The starting design was an antibody Fv set against a phage tail assembly protein, with its light chain (LC) making most of the contacts and its heavy chain (HC) the rest.

Target: MKTVKLDNPITVEGIEVSELTFRPVKVRDCLAMERAGSSDFEKEVGLIANLASVTKETILELYFADYMKIQEELKVFFPPVTQRT

Starting design: VH: QVQLQESGPGLVKPSQTLSLTCSFSGFSLSNLENAVGWIRQPSGKGLEWLAHIFPGDTKAYNPSLKSRLTISKDTSKNQVSLKITSVTAADTAVYFCARINMLIMALDSWGQGTLVTVSS VL: DIQMTQSTSSLSASVGDRVTITCRASQSVGIHVNWYQQKPGKAVKLLIYWTDVLQSGVPSRFSGSGSGTDYTLTISSLQQEDFATYFCQQQLAFLSTFGQGTKLEIK

Modelled complex:
Amino acid sequence: MKTVKLDNPITVEGIEVSELTFRPVKVRDCLAMERAGSSDFEKEVGLIANLASVTKETILELYFADYMKIQEELKVFFPPVTQRT
Amino acid sequence: QVQLQESGPGLVKPSQTLSLTCSFSGFSLSNLENAVGWIRQPSGKGLEWLAHIFPGDTKAYNPSLKSRLTISKDTSKNQVSLKITSVTAADTAVYFCARINMLIMALDSWGQGTLVTVSS
Amino acid sequence: DIQMTQSTSSLSASVGDRVTITCRASQSVGIHVNWYQQKPGKAVKLLIYWTDVLQSGVPSRFSGSGSGTDYTLTISSLQQEDFATYFCQQQLAFLSTFGQGTKLEIK
Repeated sequence: MKTVKLDNPITVEGIEVSELTFRPVKVRDCLAMERAGSSDFEKEVGLIANLASVTKETILELYFADYMKIQEELKVFFPPVTQRT
Repeated sequence: QVQLQESGPGLVKPSQTLSLTCSFSGFSLSNLENAVGWIRQPSGKGLEWLAHIFPGDTKAYNPSLKSRLTISKDTSKNQVSLKITSVTAADTAVYFCARINMLIMALDSWGQGTLVTVSS
Repeated sequence: DIQMTQSTSSLSASVGDRVTITCRASQSVGIHVNWYQQKPGKAVKLLIYWTDVLQSGVPSRFSGSGSGTDYTLTISSLQQEDFATYFCQQQLAFLSTFGQGTKLEIK
């Protein structure tokens, strides 16, 4: 489990959220990601939403700087794509 | 072994504040994998989620009841408390606490429940 | 904001029957649907999480599925001990909603 603090809090279901908590990635999440969207970015948004237990719409409300903080943390959770081993 | 037990007043008069305590063992709220939630069930009716509280003091409330609910925790005592203000007969129910397993986002261990009756 | 609807409040079936209980979400909740079993005098029991993953210790006759916003719990061969009330639930980090429940009566 990892928590990422948001520099720019968002509103989720009427609650101001200043951090998101992510469960560790399982291989099943990688398979589900392949079905989550038509582009690599849409697939990643779907994966991040599942790991934080929020909707895709919630992830789309993040400022991109906070999204990049999440990307950096989640790279610790799954094996690199083959080009980076 | 994960166990949870609810305690409450049994009987509360209308307009008073209902206070409930969940005491638990076999897990800790110092671990990000655990959260605690409150659910209620009026007699012969379904389950209604009330609130849950996370490690790090983030809280979520049922939007229809949010103005009357307060959830809090004491991590060192393994306790979570719920207060419901301005109670009416509609608040008569069995109240459950449950562990939220954050790895699967599910209520994987429940207390047996405690009945609270709101009556004059 | 998200509602979970179990349109069938009670259902009668015989031992050995295949039983299907349905649940509809008012909007997309993805994989975030769980199923619970409630029996009088017993603690509520988690059966299924992430739409279709069986909780440890739950008999393999139970299964879950989802398509769009429609979710199902299936018991492939009903047993005497399966007499209970079944609830679906959407569980997101900041919102949780239960269906109304479906009471399964044997016979």

Every structure and outcome here came from computation, and none was measured. Numbering runs sequentially along each chain; binder residues are marked HC or LC, and unmarked residues are the target's.

In CDR-L3, LC L92 lay against S53 and V54, LC A93 shared a backbone hydrogen bond with S53, and LC F94 rested among V12, V17 and V54. CDR-L1 met helical N50, while CDR-L2 faced the basic R23, K26 and R28. HC L32 and HC L103 reached the N-terminal M1. This was the first template, the best design so far on which edits were made.

HC L103F ranked far lower than the template. The CDR-H3 leucine had fitted against M1 and P24, whereas the phenylalanine design could not be placed reliably. The ring may have been too bulky, though no contacts could confirm this.

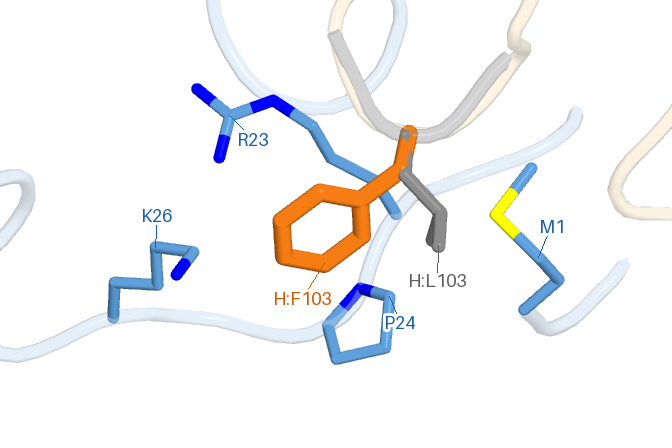
HC L103F laid onto the earlier pose near M1, R23, P24 and K26, with the old side chain gray, the new one orange and target residues blue. These views use one predicted model apiece and draw its polar contacts as dashes; the description keeps to bonds found in a majority of the models.

HC L32D + HC L103S was predicted to bind more weakly. The aspartate kept the M1 contact and hydrogen-bonded to T3, and HC M102 reached T21, but the serine lost P24 and only grazed M1 and R23. Lost hydrophobic packing plausibly outweighed the gains, although the edits were not separated.

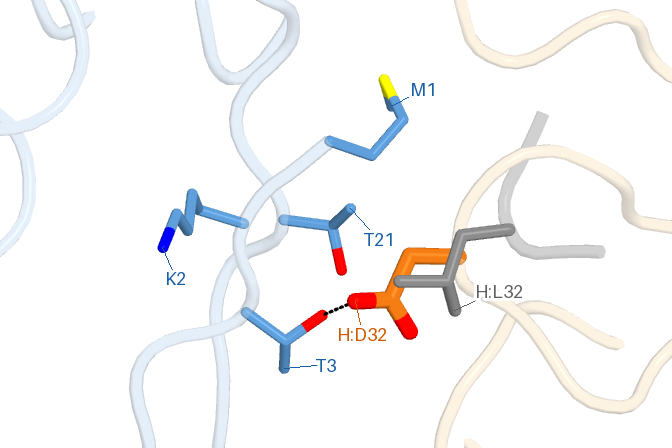
HC L32D beside M1, K2, T3 and T21.

HC M102Q ranked higher and became the template. The CDR-H3 methionine had only brushed M1 and R23, while glutamine settled against M1. A flexible chain with a polar tip may have suited the surroundings of the target's terminus.

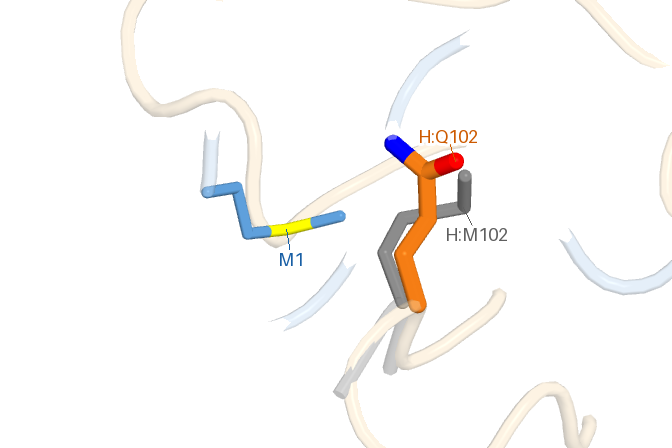
HC M102Q next to M1.

HC K59V left the ranking about the same and was not kept. Both side chains at this CDR-H2 site scarcely reached I15, so little was at stake.

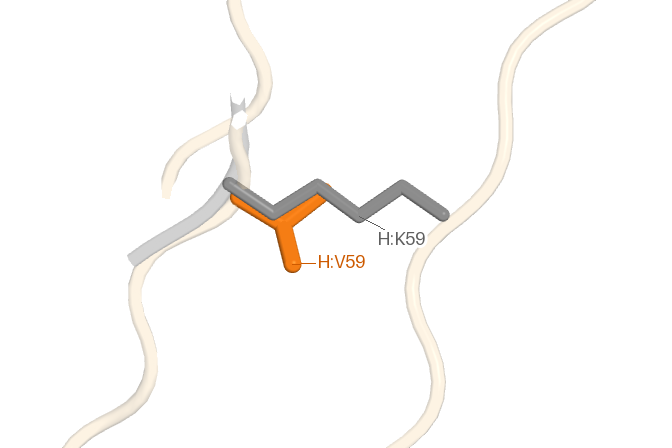
HC K59V, with no target residue near enough to draw.

HC Q102W was far inferior by the score. Glutamine's contact with M1 gave way to a complex with no dependable pose. As at the neighboring position, a large rigid ring may have been hard to accommodate.

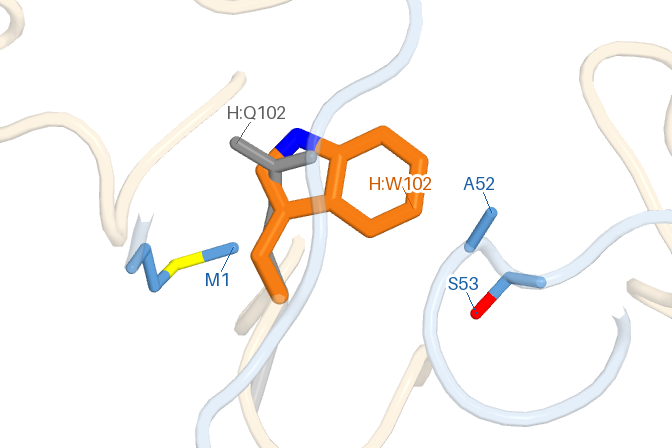
HC Q102W laid onto the earlier pose near M1, A52 and S53.

HC L32E + LC W50F was predicted to bind more tightly, and both edits were carried forward. Glutamate touched M1 as leucine had. In CDR-L2, tryptophan had spanned R23, K26 and R28, while the smaller phenylalanine met only R23. The contacts alone did not explain the gain.

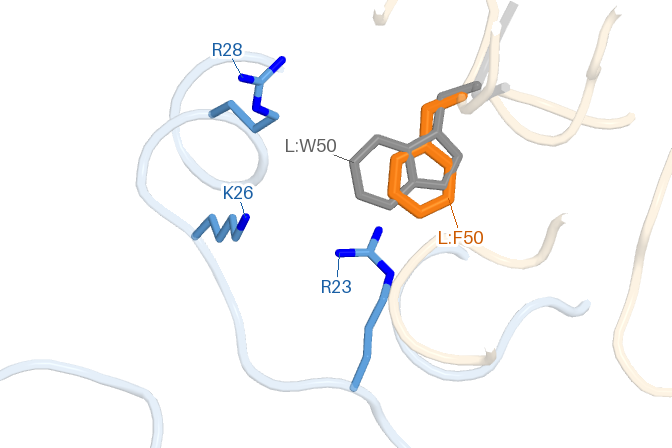
LC W50F with R23, K26 and R28.

HC Q102R + LC L95G was superior by the score and became the template. Arginine's longer chain extended the contact from M1 to T21, while glycine gave up leucine's contact with E13. HC K66 also lost its hydrogen bond to the G14 backbone, and HC L103 came off M1. The added reach may have helped, as may removing a greasy side chain from beside an acid, but neither edit could be credited alone.

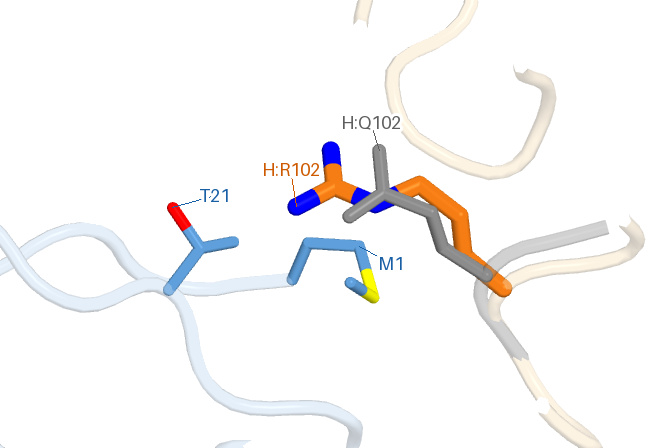
HC Q102R alongside M1 and T21.

With HC R102L + LC H32N, the design ranked lower. Leucine only skimmed M1 and R23, where arginine had lain against M1 and T21. Asparagine likewise kept only faint traces of histidine's contacts with N50 and S53. Both replacements were smaller and probably left space unfilled.

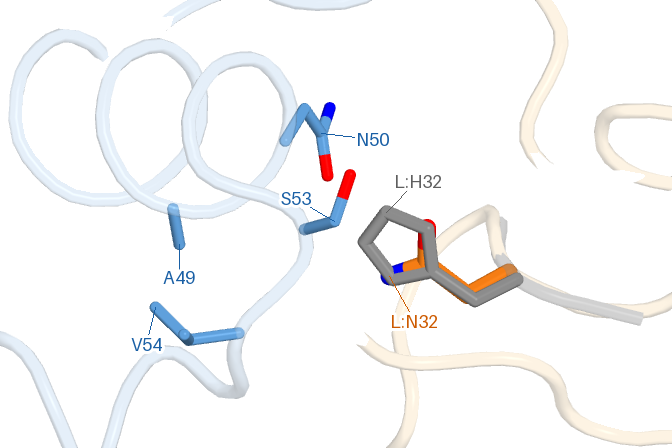
LC H32N near A49, N50, S53 and V54.

LC I31R + LC F50P was predicted to bind far more weakly. Isoleucine's contact with N50 and phenylalanine's with R23 disappeared, and LC V53 left R28, although HC K66 regained its bond to G14. Arginine added positive charge near a basic surface, and proline removed an aromatic face while constraining the backbone; either could have been costly.

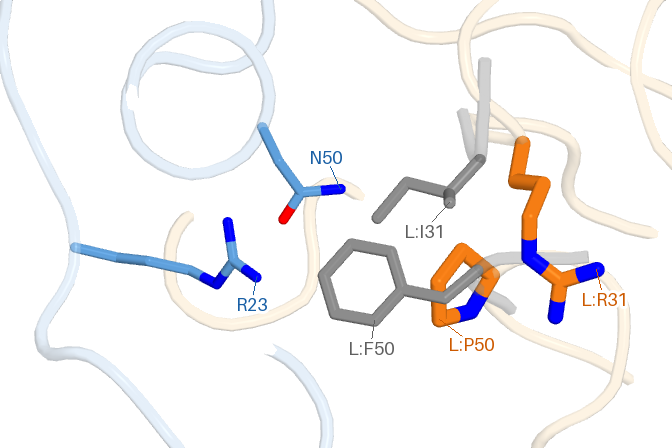
LC I31R + LC F50P with R23 and N50.

LC H32Q + LC F50W was inferior by the score. Glutamine exchanged histidine's packing against N50 and S53 for a hydrogen bond to the N50 backbone, and the restored tryptophan touched R28 as well as R23. The result fitted a preference for phenylalanine at LC 50, but losing the histidine ring could equally have explained it.

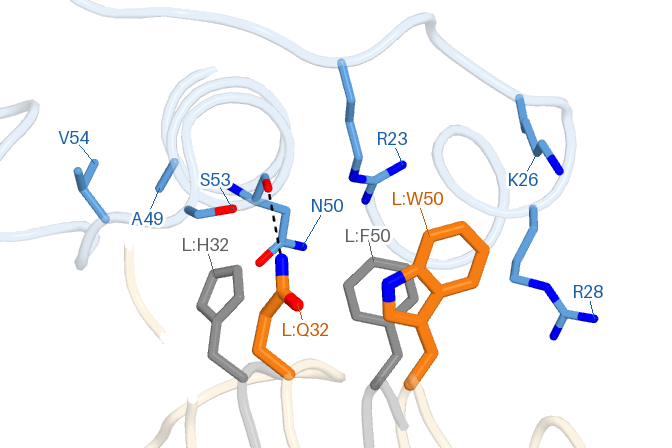
LC H32Q + LC F50W amid R23, K26, R28, N50 and S53.

The design with LC L92E + LC F94L ranked far lower. Glutamate hardly engaged S53 and V54, where leucine had sat closely. At LC 94, leucine kept V17 and V54 and added I15, but lost the ring's contacts with V12 and L20. LC H32 also slipped off N50. Adding charge and shrinking a side chain probably both disturbed this largely hydrophobic patch.

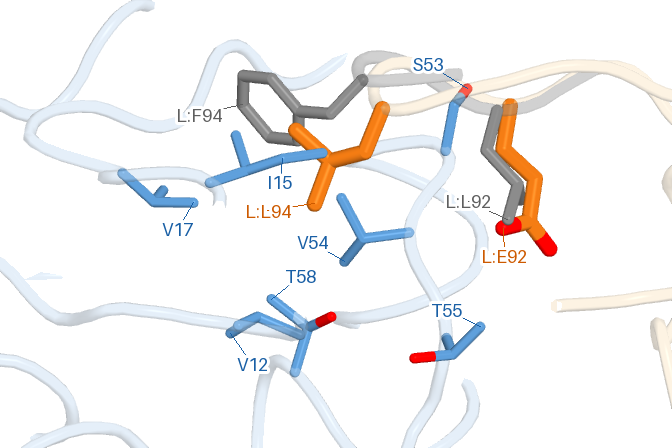
LC L92E + LC F94L among V12, I15, V17, S53, V54 and T55.

LC Q27L made no appreciable difference to the ranking, and the template stood. Glutamine had been only marginally in touch with E13, and leucine found no lasting partner. LC F94 picked up I15 and LC D1 no longer sat near the like-charged E13, without evident benefit.

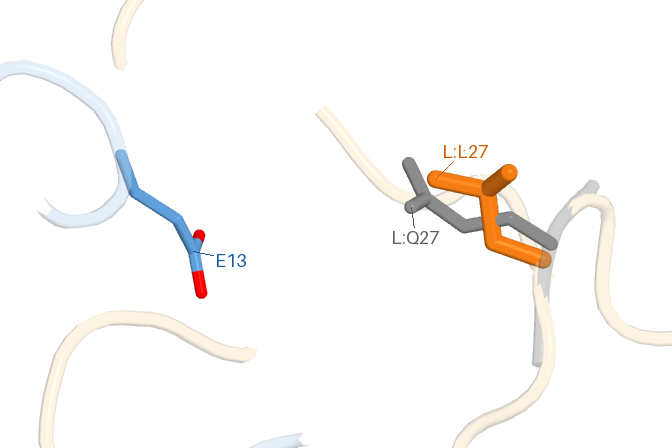
LC Q27L close to E13.

HC R102Q + LC A93G was predicted to bind far more weakly. Glutamine kept M1 but lost T21. Glycine preserved the backbone hydrogen bond to S53 but lost alanine's packing there. LC I31 and LC H32 both left N50 and LC V53 left R28, while the heavy chain gained contacts with M1, T3 and G14. Since glutamine had served in earlier templates, suspicion fell on the missing methyl and a looser CDR-L3, though this remained an inference.

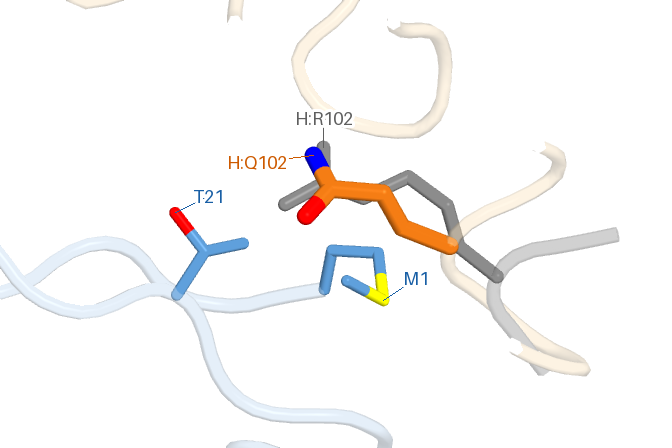
HC R102Q beside M1 and T21.

LC I31E + LC F94Y ranked lower. Glutamate traded N50 for a salt bridge with R35. Tyrosine hydrogen-bonded to the E19 backbone and touched I15, but lost V12 and L20, as leucine had. LC G30 and LC H32 gained hydrogen bonds with N50, while LC V53 lost R28. The new polar bonds apparently did not repay the lost packing, perhaps because such groups must shed water to pair.

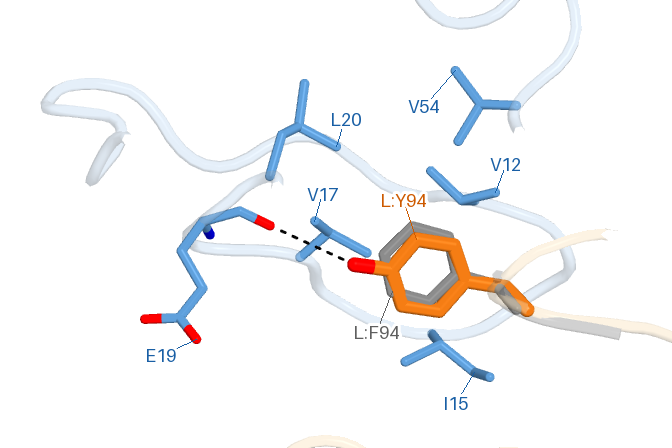
LC F94Y surrounded by V12, I15, V17, E19, L20 and V54.

The reversion HC E32L was about level with the template, so glutamate stayed. Leucine only grazed M1 and T3, while HC L103 returned to M1, possibly compensating. This suggested that LC W50F had driven the earlier paired gain, although the template had changed since.

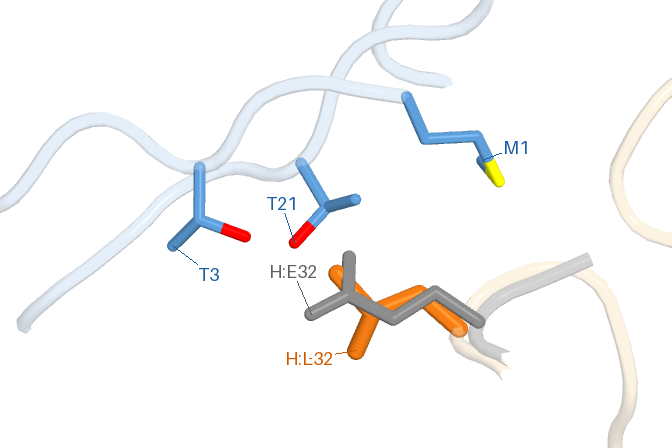
HC E32L near M1, T3 and T21.

HC K59G was predicted to bind about as tightly and was not adopted. Glycine, like lysine and valine, remained at the fringe of I15, suggesting that this side chain contributed little.

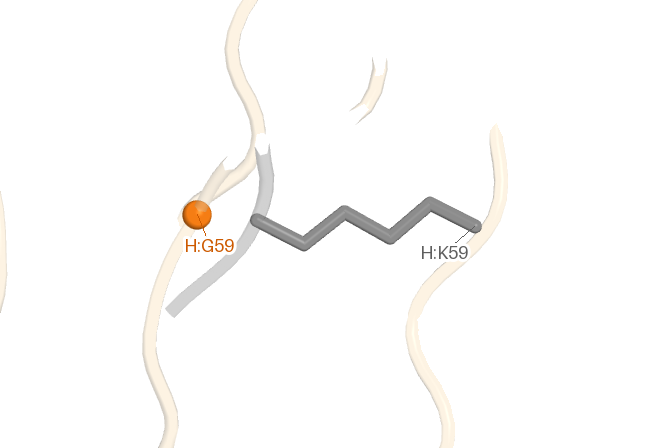
HC K59G, with no target residue within drawing range.

HC T58H also ranked about the same, leaving the template unchanged. Threonine had scarcely met E19, whereas histidine lay against it and formed a hydrogen bond. The contacts did not reveal why this brought no gain.

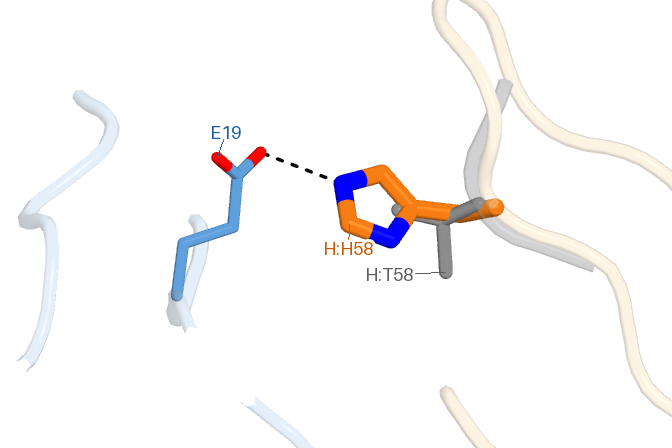
HC T58H next to E19.

The best design overall carried HC L32E + HC M102R + LC W50F + LC L95G. It ranked far higher than the start, with a confidently predicted interface.

Final design: VH: QVQLQESGPGLVKPSQTLSLTCSFSGFSLSNEENAVGWIRQPSGKGLEWLAHIFPGDTKAYNPSLKSRLTISKDTSKNQVSLKITSVTAADTAVYFCARINRLIMALDSWGQGTLVTVSS VL: DIQMTQSTSSLSASVGDRVTITCRASQSVGIHVNWYQQKPGKAVKLLIYFTDVLQSGVPSRFSGSGSGTDYTLTISSLQQEDFATYFCQQQLAFGSTFGQGTKLEIK

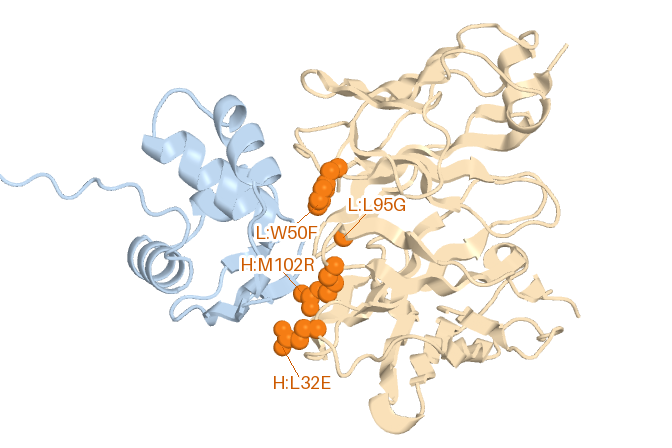
The whole final complex, with the target pale blue, the binder pale orange and side chains that differ from the start as orange spheres.

For this target, the predictions favored a hydrophobic CDR-L3 contact: leucine at LC 92 against S53 and V54, alanine at LC 93 packed and backbone-bonded to S53, and phenylalanine at LC 94 across V12, V17, L20 and V54. Around it, they favored isoleucine at LC 31 and histidine at LC 32 on N50, phenylalanine at LC 50 on R23, and a long, flexible, polar-tipped residue at HC 102 reaching M1 and T21. Many of these preferences rested on paired edits. LC 95 needed no side chain, and HC 32, HC 58, HC 59 and LC 27 tolerated the single edits tried. The predictions argued against bulky aromatics at HC 102 or HC 103, and against giving up close light-chain packing for added charge or hydrogen bonds.